Target, a response regulator from Algoriphagus: MKKKKILVVEDNMINRLMLQRYLEINGYHVQAASNGIDAIDQIKVNNLPDLIVTDLEMPYMNGYQFLKMLRENEPTRQLPVIAISSFDLISEDKLHGHCFDQYLYKPFSLESLRDEIRHVMEDKLNSVLSD

Starting design, an 84-residue minibinder: NKEEARAELEKLAAALGEQLGEPVTPERFRAFARKLRKLKTDAEKRALARKEYPKVKDKLFDPKHNLPKNGAQLVDLYWDEIEQ

The predicted pose of the binder on its target:
């Protein structure tokens, strides 16, 4: 059985390791990137992740810029993206007409992240099957 | 196996050392983890974490900004490697 692949984008090394370890224990293949540029370098057209979890505040390329790049490229336009954010950082002006699929607001539990990932993946599967 | 477990603990220790601004070895973290697991309450665990890593001052364990709380979550996630 092929494990679903999650790309985690988080600039804090401890948080990145912890998220990766937790999701691996929960049955996912996990890739981790330290910012949006690193994340783009890891995304391959012939081996796309099934879901992306990204922090919004990161150096070099933040989560908003990263979302924009994903949504403006055909191979990645439809990838589900969950944003991790402080509540006060989300602004419609920074989204430039693009949307994250879901938000997790700090502080959050690892279990709530797992549950949100399952929810987003189920919605994607149901959408494909209903067509 | 023991080599894979040691490699994972070395990655974690390096990340902790970078965050704390001081060296953290796998051996230091294992000793901390074993002490932490013997404690029964979150208050005792939090006190041990503050004693062992005083430069953190809850920054690494602040539930508002970072995971884990008091180090217990981190120890639990790596317990298999710690026991190797």

The target site is largely helical, with a hydrophobic patch (Met13, Ile14, Leu17, Met18, Tyr22) bordered by Asn12, Asn15 and Arg21. The binder approaches it mainly through helices 1 and 4. All structures here are computed, and every statement about binding is a prediction from a modelled interface score, not a measurement. Each round alters the parent, the best design so far.

## Round 1: The amino terminus

N1D replaces binder Asn1, which has no lasting target contact. Predicted affinity is lower, and the variant cannot be placed reliably. The contacts do not explain why.

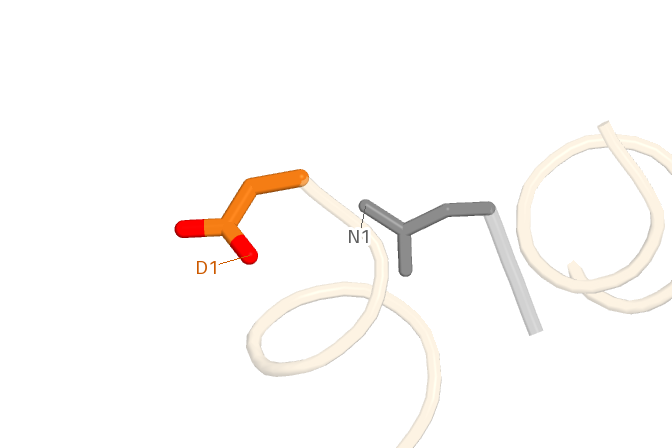
N1D overlaid on the parent's pose, with the old side chain gray and the new orange; target residues, blue in these close-ups, are too distant to appear. Dashes in these pictures mark polar contacts in a single prediction; the text follows the consensus of the predictions, so the two can differ.

## Round 2: Loop position 67

L67H replaces a leucine that grazes target Ile14, Asn15 and Phe108. The modelled interaction gets weaker, and the binding geometry is uncertain. A polar ring may suit this partly hydrophobic spot poorly.

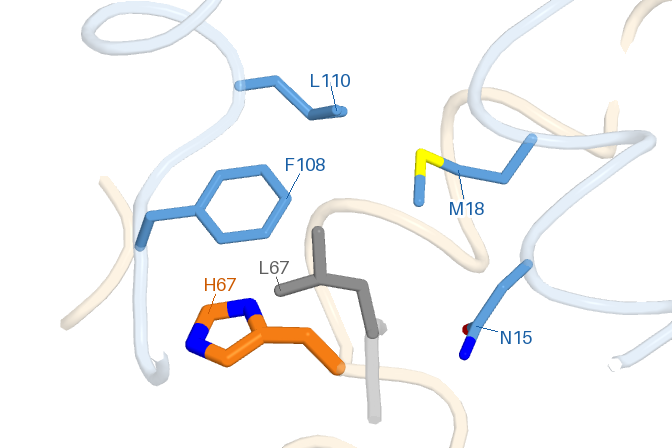
L67H with target Asn15, Met18, Phe108 and Leu110.

## Round 3: Helix 1 at Met13

A15S alters an alanine resting against target Met13. The change is predicted to diminish binding, with no dependable placement. The added hydroxyl probably fits badly against a nonpolar side chain.

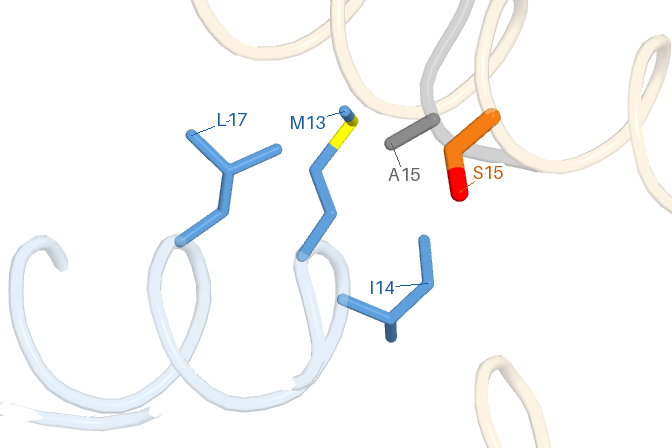
A15S overlaid on the parent's pose, with target Met13, Ile14 and Leu17.

## Round 4: Facing Arg21

E81F replaces the helix 4 glutamate that forms a salt bridge with target Arg21. Predicted affinity is much higher, and this becomes the parent. Phe81 lies against the same arginine, whose flat guanidinium and aliphatic stem can both plausibly accommodate an aromatic ring.

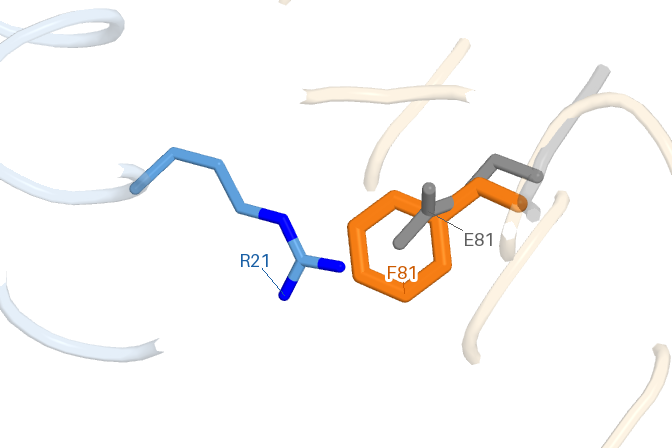
E81F with target Arg21.

## Round 5: The neighbouring aspartate

D80N removes the charge from binder Asp80, which only brushes target Arg21. The modelled interaction gets far weaker, and no trustworthy arrangement emerges. With Glu81 gone, this nearby negative charge may matter more than its light contact suggests.

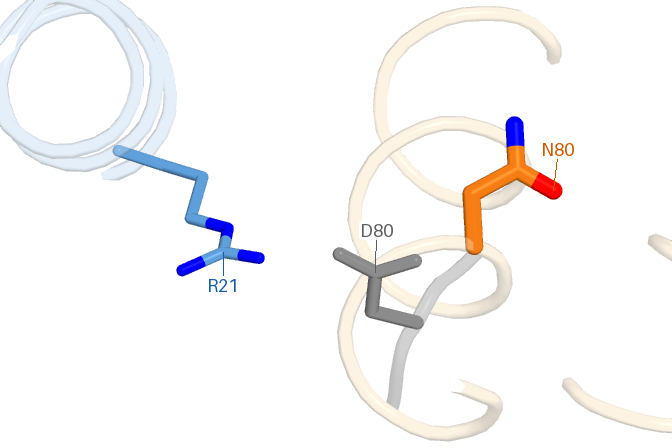
D80N overlaid on the parent's pose, with target Arg21.

## Round 6: Across the binding face

In K11L+Q19N+H65E+F81Y, binder Lys11 grazes target Leu17, Gln19 meets Ile14, His65 meets Asn15, and Phe81 meets Arg21. The variant is far inferior by the score and cannot be positioned with confidence. Glu65 might be repelled by nearby target Glu10, Asp11 and Asp55, but no change is isolated.

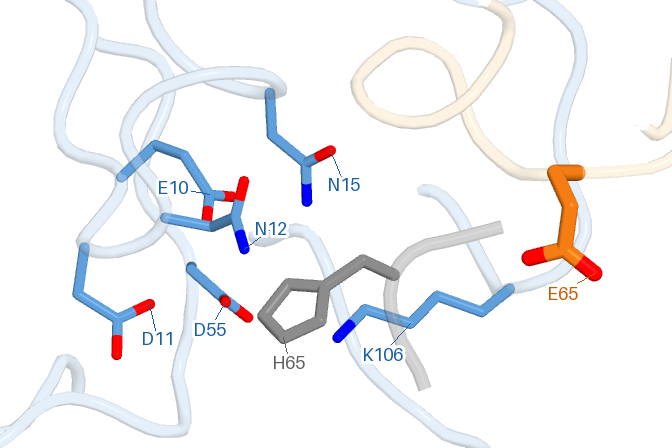
H65E overlaid on the parent's pose, with target Glu10, Asp11, Asn12, Asn15, Asp55 and Lys106.

## Round 7: Positions 30, 67, 71 and 78

R30K+L67F+G71A+Y78F alters binder Leu67, now against target Asn15 and Met18, and Tyr78, against Arg21. Arg30 and Gly71 make no regular contact. The set is predicted to boost binding and is carried forward.

The binder resettles, with Phe78 reaching Leu17 as well as Arg21, while Lys30, Phe67 and Ala71 have no persistent contacts. Binder Leu12 gains target Leu17, and Leu60 gains Asn15 and Leu19. Glu18 leaves Met13, and Gln19 leaves Ile14. Losing the tyrosine hydroxyl may suit the hydrophobic patch, though credit belongs to the whole set.

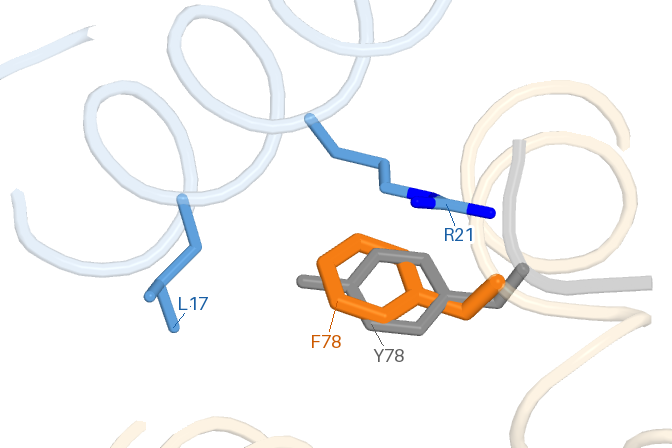
Y78F with target Leu17 and Arg21.

## Round 8: Three acidic residues

N1D+A31E+F81E changes binder Asn1 and Ala31, both out of contact, and Phe81, which leans on target Arg21. The modelled interaction gets stronger, giving a new parent.

Glu81 restores the salt bridge, while Asp1 and Glu31 stay out of contact. The binder moves again: Glu18 regains target Met13, and Gln19 and Asn70 meet Ile14. Leu12 loses Leu17, Leu16 loses Ile14, and Leu60 loses Asn15. N1D alone and glutamate at 81 each fared worse earlier, so their effects may depend on context, or A31E may compensate.

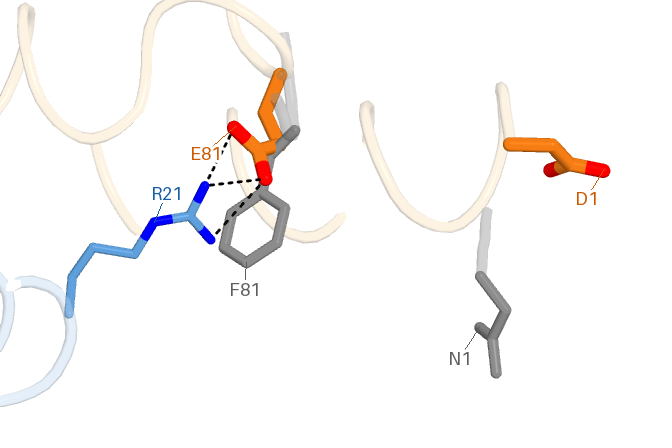
F81E and N1D, with target Arg21.

## Round 9: Helix 1 at Leu17

L12Y enlarges a leucine that just reaches target Leu17. Predicted affinity is much lower, and the placement is unreliable. Tyrosine may crowd the interface or disturb the binder's own packing.

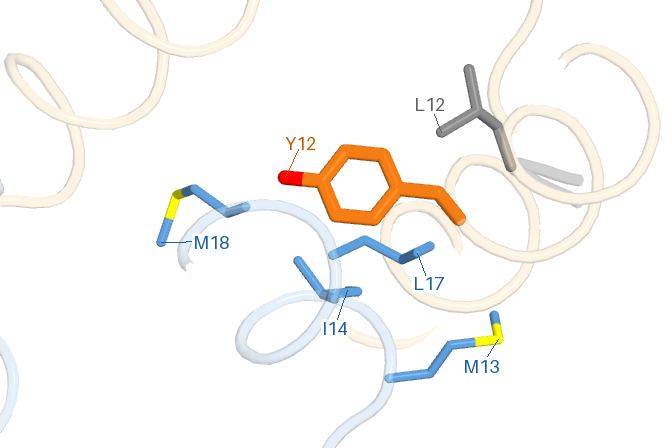
L12Y with target Met13, Ile14, Leu17 and Met18.

## Round 10: Helix 3

A49V alters an alanine with no sustained target contact. The variant is superior by the score and becomes the parent. Val49 also stays clear of the target, and binder Glu18 loses its packing against target Met13. These contacts do not explain the gain, which may arise within the binder's fold.

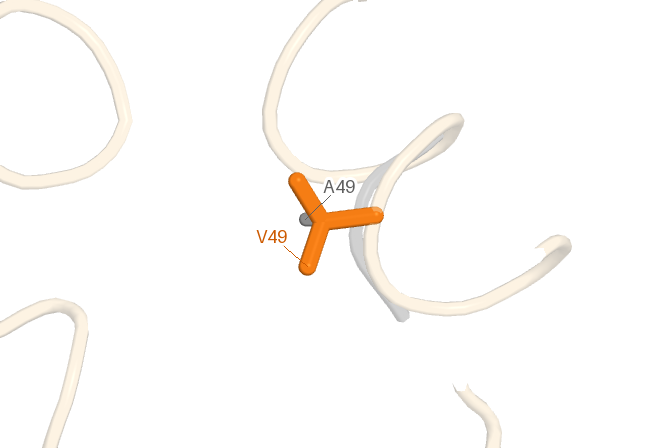
A49V, with no target residue close enough to draw.

## Round 11: Helix 4 at Tyr22

L77E replaces a leucine that sits against target Met18 and Tyr22 and makes a backbone hydrogen bond to Arg21. The change is predicted to diminish binding sharply, leaving no convincing bound model. Burying a carboxylate on this nonpolar surface is probably costly.

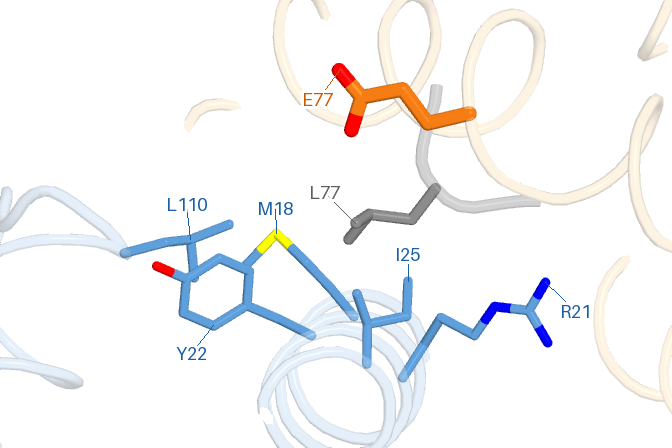
L77E overlaid on the parent's pose, with target Met18, Arg21, Tyr22, Ile25 and Leu110.

## Round 12: Branching at position 74

L74I alters a leucine spanning target Ile14, Leu17 and Met18. The modelled interaction gets far weaker. Ile74 retains only Met18, and binder Glu18 trades its hydrogen bond to the Met13 backbone for packing. Branching next to the backbone probably keeps isoleucine from covering the patch.

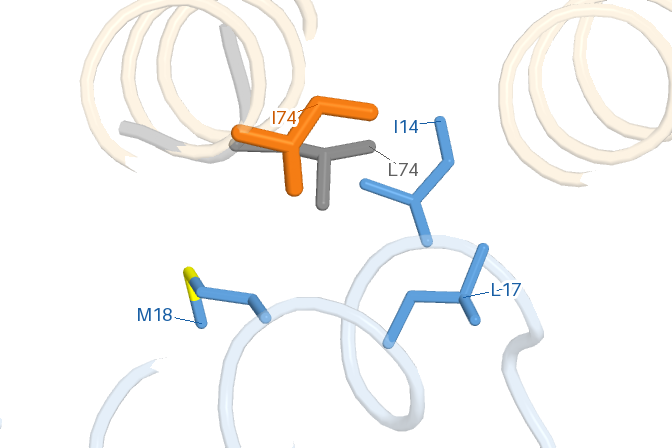
L74I with target Ile14, Leu17 and Met18.

## Round 13: Positions 18, 70 and 77

E18V+N70Y+L77V changes three contacting residues. Binder Glu18 hydrogen-bonds to the target Met13 backbone. Asn70 hydrogen-bonds to Asn15 and touches Ile14 and Met18, while Leu77 meets Met18, Arg21 and Tyr22. Predicted affinity is far lower, with no credible placement. Lost hydrogen bonds, tyrosine's bulk or valine's short reach could each contribute.

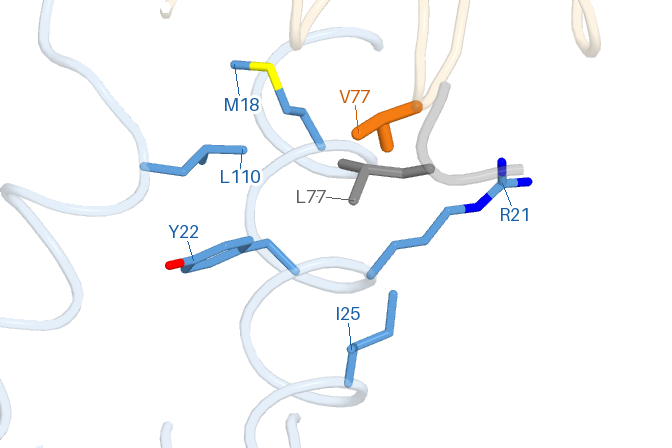
L77V with target Met18, Arg21, Tyr22, Ile25 and Leu110.

## Round 14: Along helix 4

In E10D+Q73K+F78W+E81Q, binder Glu10 is out of contact, Gln73 touches target Met18, Phe78 touches Arg21, and Glu81 forms the salt bridge. The variant is far inferior by the score, and its position is unresolved. Removing an acid and adding a lysine near Arg21 may hurt, as may the larger ring, but the effects cannot be separated.

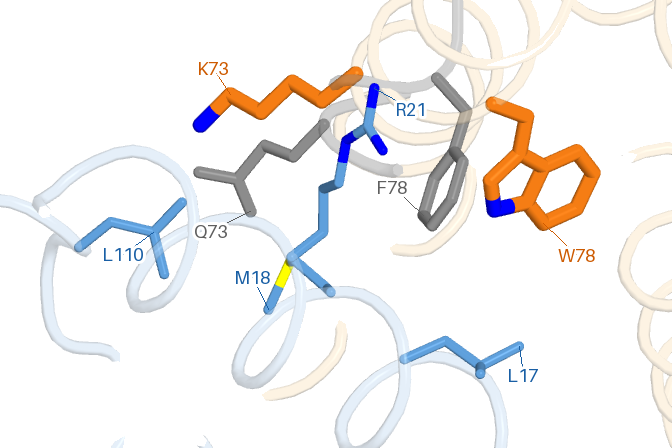
Q73K and F78W overlaid on the parent's pose, with target Leu17, Met18, Arg21 and Leu110.

## Round 15: Charge at position 18

E18K reverses the charge of the glutamate hydrogen-bonded to the target Met13 backbone. Predicted affinity is about the same, so the parent stays. Lys18 only skims Met13, suggesting that the hydrogen bond contributes little.

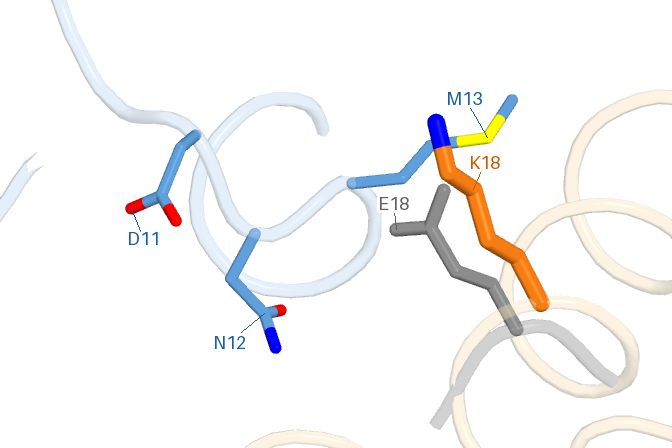
E18K with target Asp11, Asn12 and Met13.

## Round 16: Methionine at position 74

L74M again alters the leucine covering target Ile14, Leu17 and Met18. The modelled interaction is essentially unchanged, and the parent is kept. Met74 holds Ile14 and Leu17 but loses Met18, while binder Phe78 gains Leu17. A flexible chain apparently preserves coverage that isoleucine cannot.

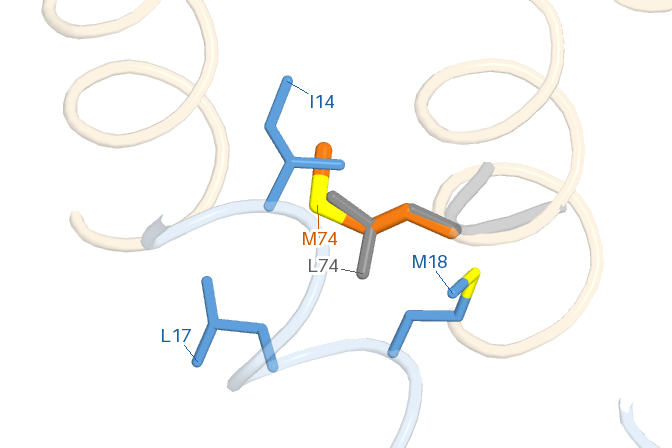
L74M with target Ile14, Leu17 and Met18.

## Round 17: Helix 1 at position 14

A14V enlarges an alanine in faint contact with target Met13. The variant is level with the parent by the score and is not adopted. Val14 settles against Met13, while binder Glu18 loses its hydrogen bond there. The effects may cancel, or both may be small.

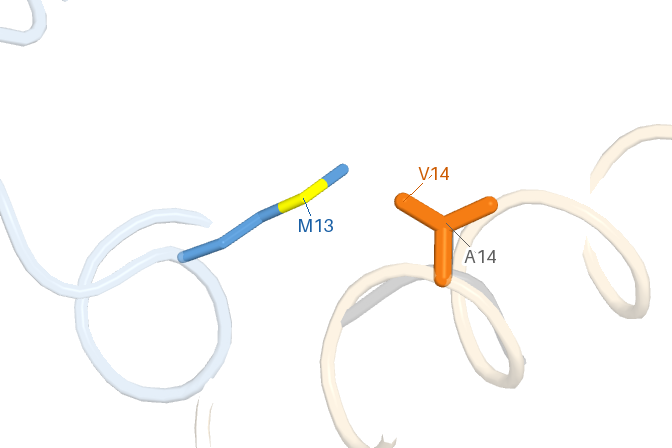
A14V with target Met13.

## The final design

The best design comes from round 10 and carries N1D+R30K+A31E+A49V+L67F+G71A+Y78F. Its interface is confidently modelled, and its predicted affinity is far higher than the starting design's.

Final sequence: DKEEARAELEKLAAALGEQLGEPVTPERFKEFARKLRKLKTDAEKRALVRKEYPKVKDKLFDPKHNFPKNAAQLVDLFWDEIEQ

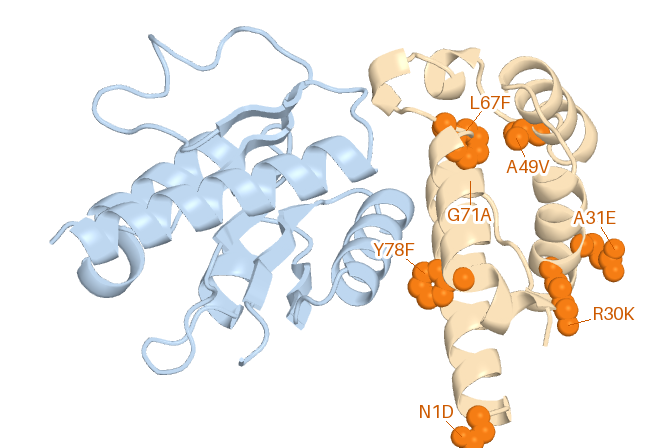
The final complex, with the target pale blue, the binder pale orange and side chains differing from the start as orange spheres.

The predictions favor hydrophobic coverage by helix 4: leucine or methionine at binder position 74 over target Ile14 and Leu17, and leucine at 77 against Met18 and Tyr22. Target Arg21 accepts Phe78 alongside either glutamate or phenylalanine at 81, depending on context, and Asp80 appears worth keeping.

Around this core, the favored design places Ala15 against target Met13 and Ile14, Phe67 against Ile14, and Gln73 against Met18. Gln19 and Asn70 hydrogen-bond to target Asn12 and Asn15, respectively, though neither was changed alone. Binder positions 14 and 18 show some tolerance.

The predictions argue against isoleucine at 74, negative charge at 77, tyrosine at 12, and polar replacements such as serine at 15 or histidine at 67.